Designing a minibinder for a bacterial DUF1788 domain-containing protein

How can a small protein grip a surface where acidic and basic side chains mingle with oily ones? It must bury nonpolar groups while compensating any polar group it takes away from water. That is the problem facing a 67-residue minibinder at this site on a bacterial DUF1788 domain-containing protein. All structures and binding effects here are computed, and none has been tested experimentally.

Target: MTRIEQLANLYAETIQGDWSQTIAGAQRVIVVVYDKEMERNLRGQFGEFEQRTRASGHDWDHFDCTRLFSEWLGRDEDRESFFEEPDDLRSAIESEFEPLVIQTLSERLRQADKNTVVAVSGIASLYGFLHISKLIREVENEIRGRLIVFFPGSRHGNNYRLLDARDGWNYLARSVSLDSTGARS

Starting binder: MIDKEIKSFLDFLADYLTEETGGKVTITYKDDKVELTLDDDDDYDIAEEITIALNYLVKFYKKRRKR

Structure prediction before any mutation:
């Protein structure tokens, strides 16, 4: 059994059965933590997670972050000015891009029903552009079913470190990782 | 010139990301291809997602400037 398949099996345990409608937003978040070495394999195998989600009787909605930044920069000709005057980019990321990502995910979450997993991937492409912890906190009360975050990095207790960066993320959510399953063998 | 503008933007972005993350981020642009390297771990596949996004951005920018 591949590492991706093992991770998908652990994930499936967290979403089985009927979901309580009376839990806090943060309790509807599941962080799937994976090693950076799994990144290439995972990109081709999100279907393993979708299949298990649908087999559990739940729906699947994949929110891929990979192209959000590039699509934002290229959306209209006014944003092409950042290629000419890049100093303006710093301010625009904070005042325009970060809110756009938050708003876009919030809208997806509002449209998803109480039986749907919204699965967020490609968050490495947001590295340095926004804080993932802020994104999740801003949208957690919009979650009607479950929000799954595919997180390339590590976890120690409630501290999550994207790409093993120094800026850890502290968030009280259920998490899934292989390091917790292989520690005793 | 489009390639000069792309290089200038990518250099600025590398400096910006280095400031925001506290680690060294290097972005190179050669033969219409963007490569991003994160500090201390060159076998670190996570840089690849960022690299894919940047290559898409560069291709998109060049396509719009050429129609």
């Amino acid at each position: 059994m591949t590492r991706i398949e093992q991770l998908a099996n652990l994930y499936a345990e967290t979403i089985q059965g009927d979901w309580s409608q009376t839990i806090a937003g943060a309790q509807r978040v599941i962080v799937v933590v994976y090693d950076k070495e799994m990144e290439r394999n995972l990109r081709g195998q999100f279907g393993e997670f979708e299949q298990r989600t649908r087999a559990s009787g739940h729906d699947w909605d994949h929110f891929d972050c990979t192209r959000l930044f590039s699509e934002w920069l290229g959306r209209d000709e006014d944003r092409e000015s950042f290629f000419e005057e890049p100093d303006d980019l710093r301010s625009a990321i904070e005042s325009e891009f970060e809110p756009l990502v938050i708003q876009t995910l919030s809208e997806r979450l509002r449209q998803a029903d109480k039986n749907t997993v919204v699965a967020v991937s490609g968050i490495a492409s947001l590295y340095g552009f926004l804080h993932i912890s802020k994104l999740i906190r801003e949208v957690e009360n919009e979650i009607r079913g479950r929000l799954i975050v595919f997180f390339p990095g590590s976890r120690h207790g409630n501290n999550y470190r994207l790409l093993d960066a120094r800026d850890g993320w502290n968030y009280l959510a259920r998490s899934v990782s292989l390091d917790s399953t292989g520690a005793r063998s | 010139m489009i390639d000069k503008e792309i290089k200038s933007f990518l250099d600025f972005l590398a400096d910006y990301l280095t400031e925001e993350t506290g680690g060294k981020v290097t972005i190179t642009y050669k033969d219409d291809k963007v490569e991003l390297t994160l500090d201390d771990d060159d076998d670190y596949d996570i840089a690849e997602e960022i690299t894919i996004a940047l290559n898409y951005l560069v291709k998109f920018y060049k396509k719009r400037r050429k129609r």

Every substitution is in the binder, and every contact partner named belongs to the target. Each round is compared with the baseline, the best design so far.

Round 1. The starting binder has no reliable pose, so the contacts of Ala53, in helix 2, are unknown. Is the variant with glutamine in place of Ala53 a weaker or stronger partner? Prediction: stronger, it appears. Gln53 lies against target Phe69 and Ser70 and hydrogen-bonds to their backbone and that of Ser125. Its amide probably supplies an anchor that a methyl group cannot. This becomes the baseline.

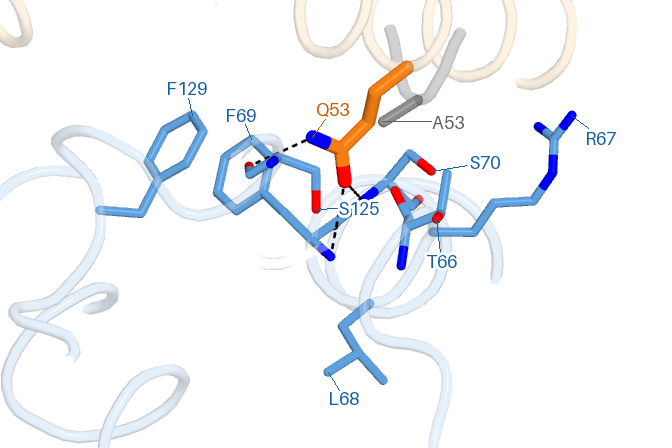
Glutamine in place of Ala53 near target Phe69, Ser70 and Ser125, with the old side chain gray, the new one orange and target residues blue. These views use one predicted model apiece and draw its polar contacts as dashes; some don't hold up in repeat predictions, and the text doesn't count them.

Round 2. In helix 2, Glu49 pairs with target Arg43, touches Ala124 and sits near the like-charged Glu39, while Tyr56 rests on Arg67. Assess whether isoleucine in place of Glu49, with aspartate in place of Tyr56, damages binding. Prediction: it does; binding suffers. The pose shifts, Ile49 hydrogen-bonds through its backbone to Ser125, and Asp56 finds no lasting partner. Either lost side-chain interaction could be responsible.

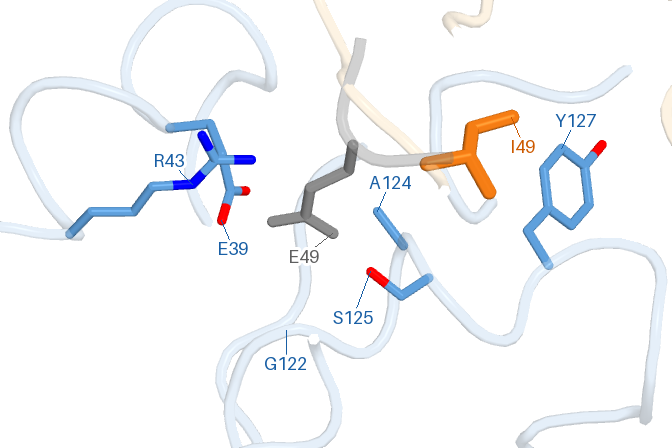
Isoleucine in place of Glu49, near target Glu39, Arg43 and Ser125.

Round 3. Leu17 in helix 1 contacts target Gly128 and Phe129; Leu57 in helix 2 contacts Ser70, Leu73 and Phe83. Does glycine in place of Leu17, with phenylalanine in place of Leu57, enhance binding? Prediction: no, it reduces binding sharply. No dependable pose remains. Glycine may leave a cavity, or the ring may crowd its neighbors.

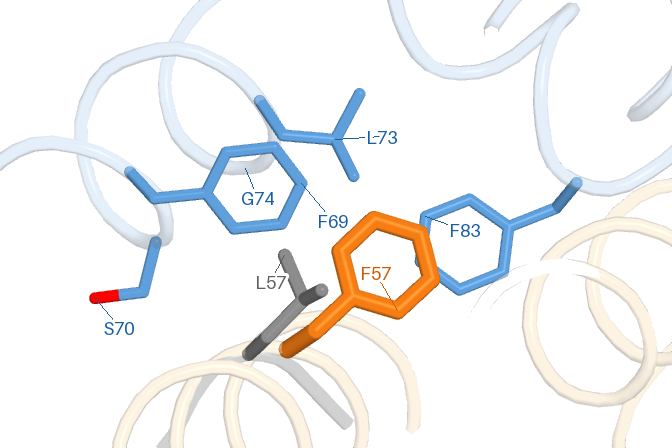
Phenylalanine in place of Leu57, overlaid on the baseline pose near target Ser70, Leu73 and Phe83.

Round 4. Phe12 in helix 1 covers target Pro86, Asp87 and Leu89, and Glu49 pairs with Arg43. Is valine in place of Phe12, with tyrosine in place of Glu49, likely to be harmful? Prediction: yes, likely harmful. Val12 reaches only Pro86, while Tyr49 lies against Glu39 and Arg43, hydrogen-bonding to the latter. Reduced nonpolar coverage is a plausible cause, though neither substitution is isolated.

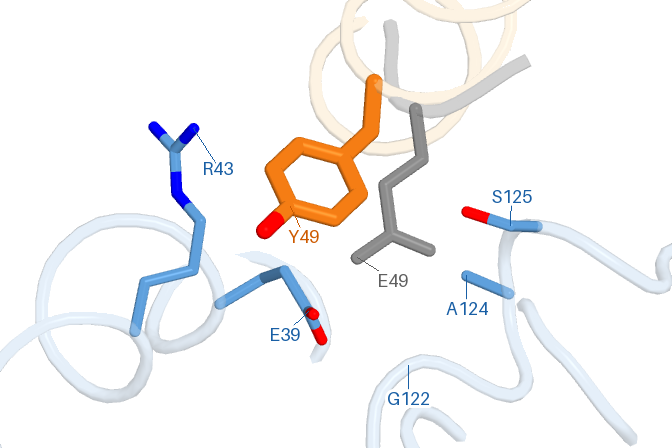
Tyrosine in place of Glu49, near target Glu39 and Arg43.

Round 5. Phe12 covers the target's Pro86 patch, Gln53 bonds to its backbone, Phe60 grazes Gly74, and Tyr61 contacts Glu80 and Phe83. Determine whether binding rises with histidine in place of Phe12, lysine in place of Gln53, tyrosine in place of Phe60 and lysine in place of Tyr61. Prediction: no, it falls steeply. The binder cannot be placed with confidence. Losing the amide anchor may matter, but the blame cannot be apportioned.

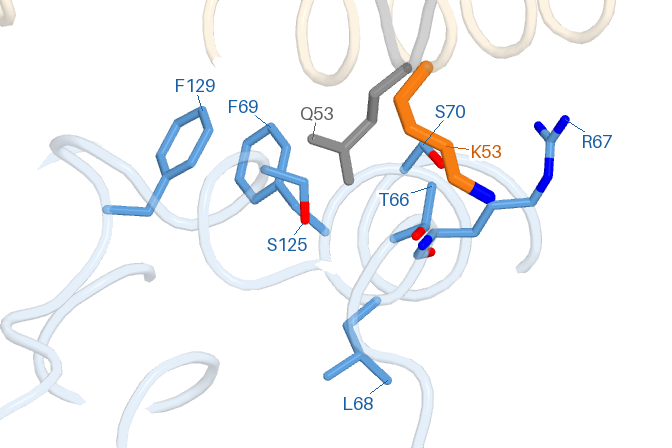
Lysine in place of Gln53, overlaid on the baseline pose near target Phe69, Ser70 and Ser125.

Round 6. Glu20 touches target Gly128, the strand residue Leu38 touches Tyr127, the loop residue Asp43 lies by Leu163 and Asp164, and Tyr56 rests on Arg67. With glutamine in place of Glu20, tyrosine in place of both Leu38 and Asp43, and isoleucine in place of Tyr56, is the binder weaker or stronger? Prediction: apparently neither. Gln20 keeps its contact and Tyr43 meets Tyr127 and Ala165, but Tyr38 and Ile56 only brush the target. Gains and losses may cancel, and the baseline stands.

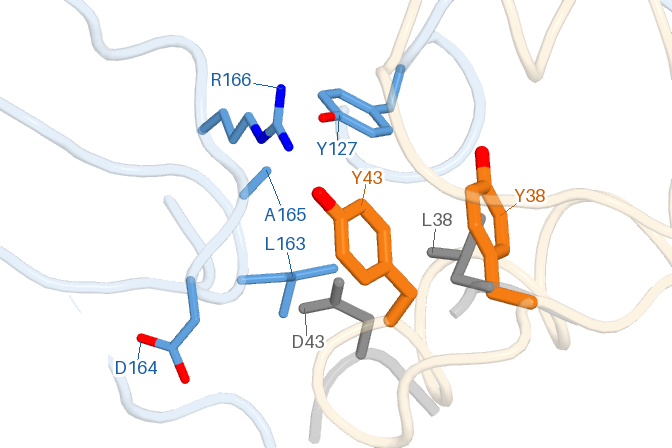
Tyrosine in place of Asp43 and Leu38, near target Tyr127, Leu163 and Ala165.

Round 7. Asp43 touches target Leu163, close to the negative Asp164. Assess whether phenylalanine in place of Asp43 damages binding. Prediction: it does; binding suffers. Phe43 contacts Lys36 and Leu163, but the binder's Phe9 loses Leu73 and its Phe12 loses Leu89. Loosening along helix 1 may outweigh the relief of charge repulsion.

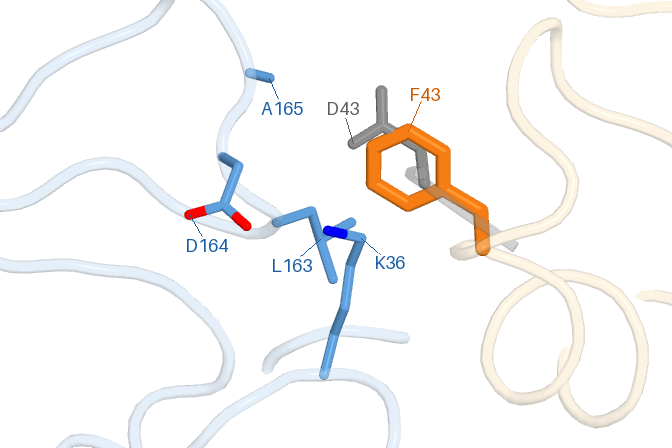
Phenylalanine in place of Asp43, near target Lys36, Leu163 and Asp164.

Round 8. Phe12 covers target Pro86, Asp87 and Leu89, and the loop residue Gly22 skims Arg166. Does tyrosine in place of Phe12, with serine in place of Gly22, enhance binding? Prediction: no, binding is essentially unaltered. Tyr12 keeps those contacts and hydrogen-bonds to the Asp87 backbone; Ser22 has no regular partner. Preserving a six-membered ring seems sufficient. Neither substitution is kept.

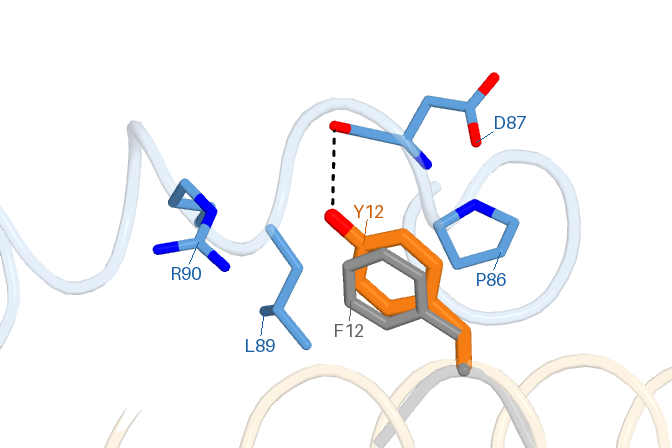
Tyrosine in place of Phe12, near target Pro86, Asp87 and Leu89.

Round 9. Glu20 touches target Gly128, and Phe60 grazes Gly74. Is isoleucine in place of Glu20, with tyrosine in place of Phe60, likely to be harmful? Prediction: no, likely neutral. Ile20 still touches Gly128, while Tyr60 spreads over Ser70, Glu71, Gly74 and Arg75. The contacts do not explain why this broader coverage brings no gain. The baseline stays.

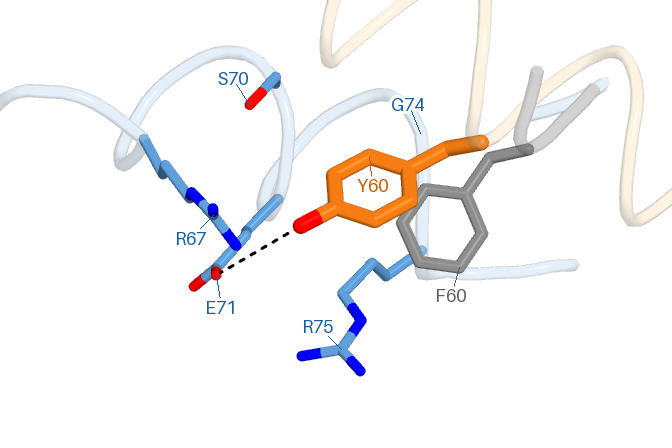
Tyrosine in place of Phe60, near target Ser70, Glu71, Gly74 and Arg75.

Round 10. The loop residue Asp41 has no lasting contact, and Ile50 in helix 2 leans on target Tyr127. Determine whether binding rises with proline in place of Asp41 and glutamine in place of Ile50. Prediction: yes, it rises. Gln50 hydrogen-bonds to the backbone of Ala124, Ser125 and Tyr127, suggesting that this stretch suits an amide. Pro41 makes no steady contact but could help by stiffening the loop or removing a charge. Both enter the baseline.

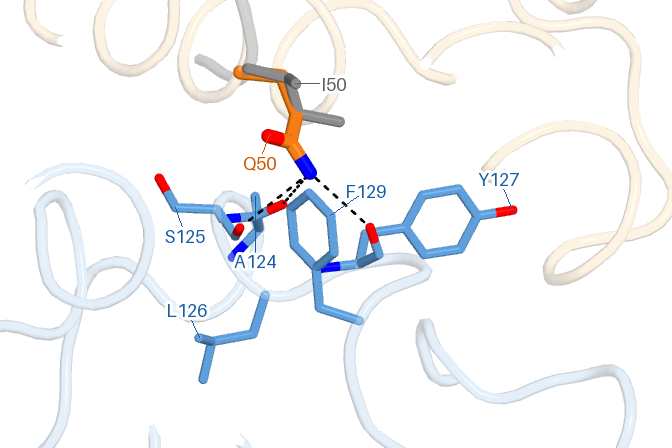
Glutamine in place of Ile50, near target Ala124, Ser125 and Tyr127.

Round 11. Glu5 in helix 1 sits near the like-charged target Glu84. Does aspartate in place of Glu5 make a weaker or stronger partner? Prediction: apparently neither. The shorter acid presumably preserves the repulsion, although the binder's Arg65 now pairs with Glu84. Glu5 stays.

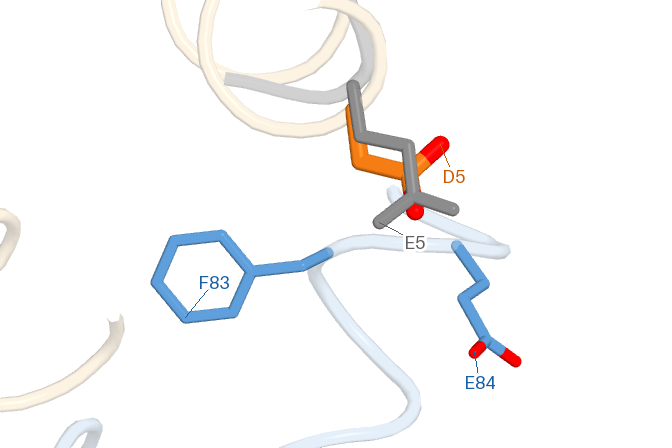
Aspartate in place of Glu5, near target Phe83 and Glu84.

Round 12. Phe9 in helix 1 nestles among target Leu73, Phe82, Phe83 and Leu89. Assess whether tyrosine in place of Phe9 damages binding. Prediction: it does; binding suffers. Tyr9 loses Phe82 and gains no hydrogen bond to the target. This oily pocket probably cannot repay the cost of stripping water from a hydroxyl.

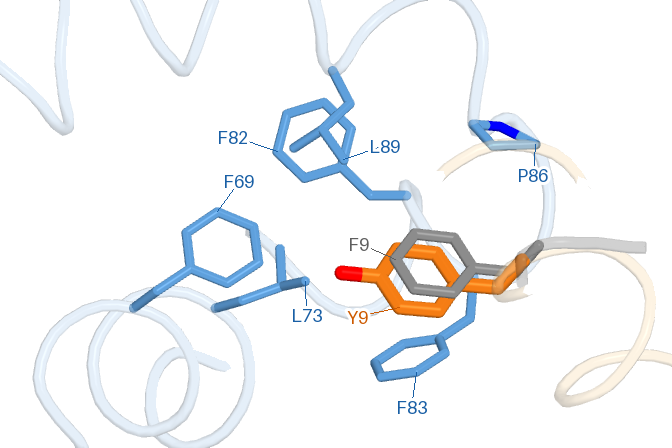
Tyrosine in place of Phe9, near target Leu73, Phe82, Phe83 and Leu89.

Round 13. Leu13 in helix 1 rests on target Phe129. Does glycine in place of Leu13 enhance binding? Prediction: no, it reduces binding severely. No credible pose survives. Glycine removes the nonpolar contact and favors helices poorly, so both packing and fold may suffer.

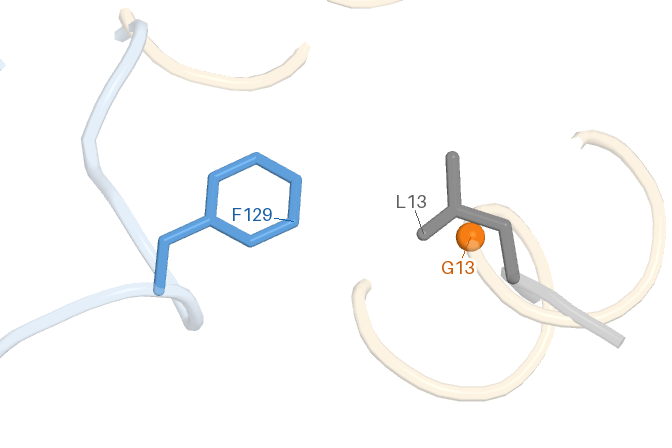
Glycine in place of Leu13, overlaid on the baseline pose near target Phe129.

Round 14. Glu49 pairs with target Arg43, touches Ala124 and bonds to the Ser125 backbone. Is glutamine in place of Glu49 likely to be harmful? Prediction: no, likely beneficial. Gln49 gives up the salt bridge, hydrogen-bonds to Tyr34 and fits against Gly122 and Ala124. A neutral amide may be easier to bury, while keeping a slender polar shape that isoleucine and tyrosine lack. It joins the baseline.

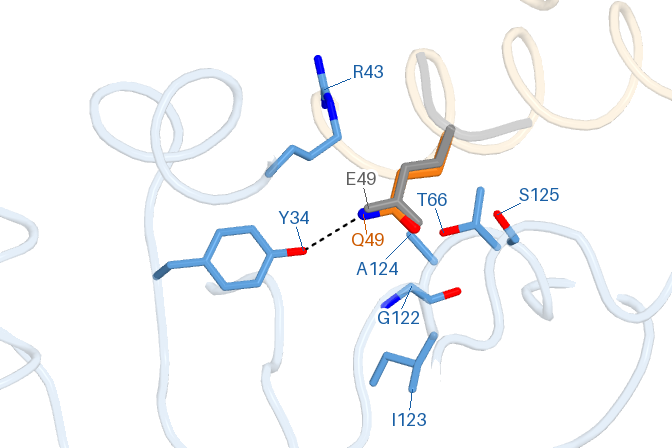
Glutamine in place of Glu49, near target Tyr34, Gly122 and Ala124.

Round 15. Tyr16 in helix 1 contacts target Arg90, Ile93 and Phe129; Arg64 in helix 2 forms salt bridges with Glu77 and Glu80. Determine whether binding rises with methionine in place of Tyr16 and glutamate in place of Arg64. Prediction: no, it falls. Met16 keeps the same partners, whereas Glu64 scarcely reaches Glu80. Charge reversal beside an acidic patch is the likelier cause, though it is not tested alone.

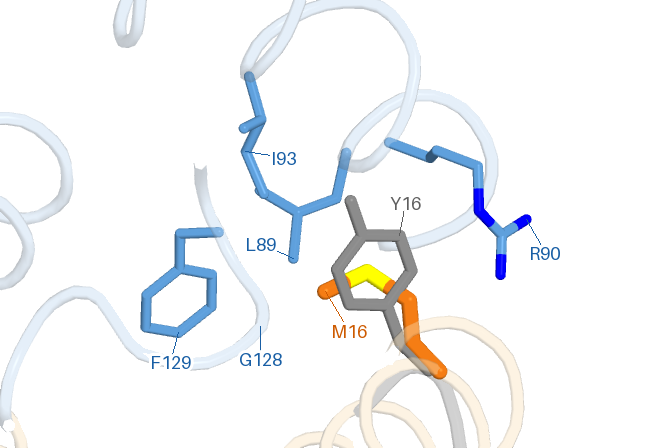
Methionine in place of Tyr16, near target Arg90, Ile93 and Phe129.

Round 16. Phe12 now covers target Pro86, Asp87, Leu89 and Arg90. Does histidine in place of Phe12 make a weaker or stronger partner? Prediction: weaker, it appears. Like valine earlier, His12 retains only Pro86. Its smaller, more polar ring probably cannot cover the patch as phenylalanine and tyrosine do.

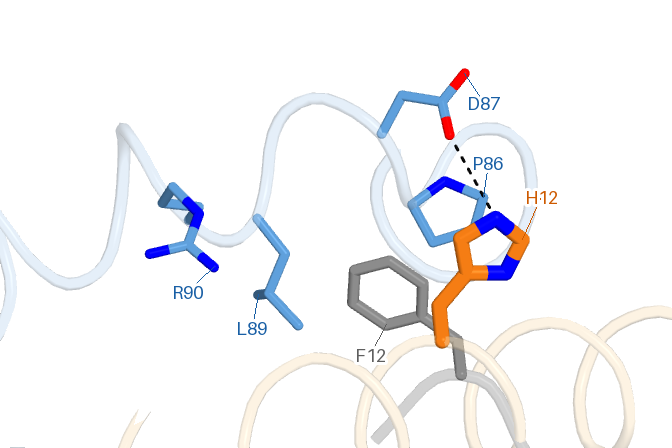
Histidine in place of Phe12, near target Pro86, Asp87, Leu89 and Arg90.

Round 17. Ser8 in helix 1 has no steady partner, Phe9 contacts target Leu73, Phe83 and Leu89, Asp43 pairs with Arg161, and Phe60 touches Gly74 and Arg75. Assess whether binding is damaged by lysine in place of Ser8, isoleucine in place of Phe9, and tyrosine in place of both Asp43 and Phe60. Prediction: it isn't; binding improves. Lys8 hydrogen-bonds to the Glu84 backbone, Ile9 adds Phe82 and Pro86, Tyr43 rests on Asp164, and Tyr60 hydrogen-bonds to Arg67. Fuller packing and new polar contacts may both contribute, with no single substitution isolated. All four enter the baseline.

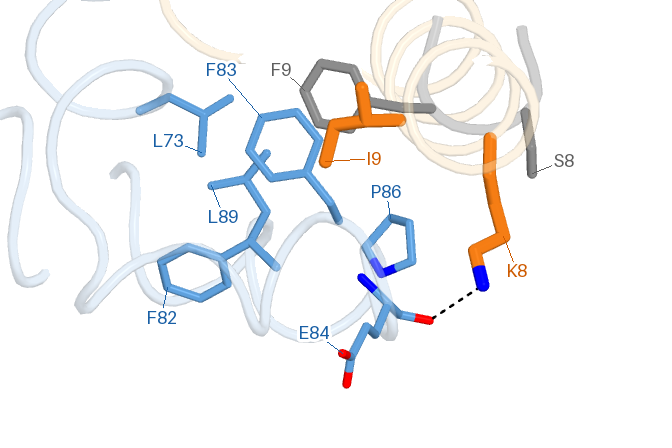
Isoleucine in place of Phe9 and lysine in place of Ser8, near target Phe82, Glu84 and Pro86.

Round 18. Tyr43 rests on target Asp164. Does arginine in place of Tyr43 enhance binding? Prediction: no, binding is about the same. Arg43 hydrogen-bonds to Tyr127 and the Asp164 backbone, while the binder's Lys8 stops resting against Glu84. This loop position seems to accept different polar groups. Tyr43 stays.

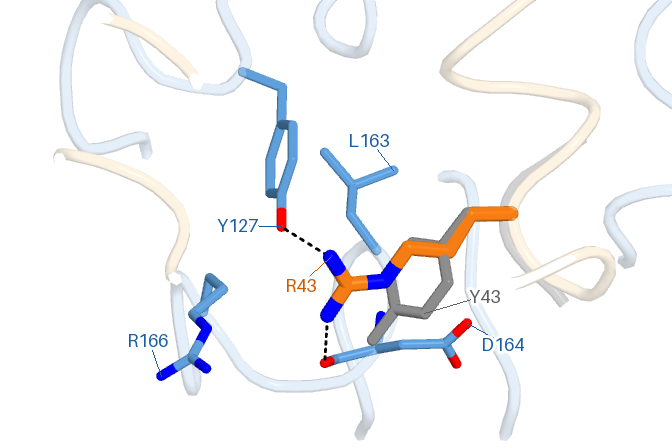
Arginine in place of Tyr43, near target Tyr127 and Asp164.

The best design is that of round 17, predicted to bind far better than the start and with a confidently modeled interface.

Final binder: MIDKEIKKILDFLADYLTEETGGKVTITYKDDKVELTLDDPDYYDIAEQQTIQLNYLVKYYKKRRKR

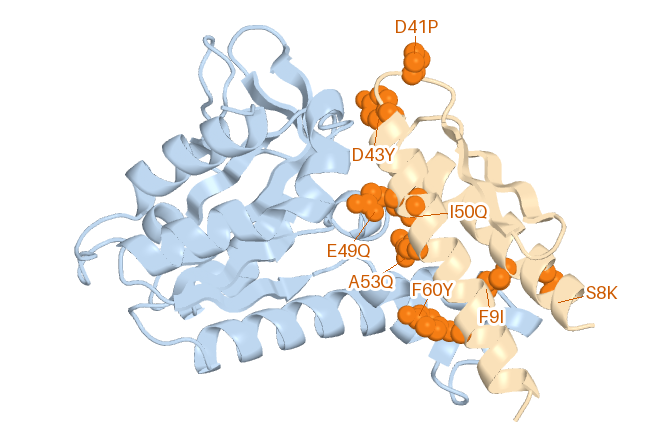
The final complex, with the target pale blue, the binder pale orange and side chains that differ from the start as orange spheres.

What does this target want? On helix 1, the predictions favor nonpolar packing: Ile9 in the target's Leu73, Phe82 and Phe83 pocket, phenylalanine or tyrosine at position 12 over Pro86 and Leu89, and Leu13 and Leu17 against Phe129. On helix 2, they favor glutamine at 49, 50 and 53, the last two bonding to target backbone around Ser125. Farther along, the best model keeps Leu57 on target Leu73, Tyr60 beside Arg67 and a positive Arg64 by Glu77 and Glu80, although these are varied only in combinations.

The predictions argue against glycine at binder position 13, a hydroxyl in the pocket at 9, histidine at 12 and phenylalanine at 43. With less certainty, they also disfavor glycine at 17, valine at 12 and an acid at 64.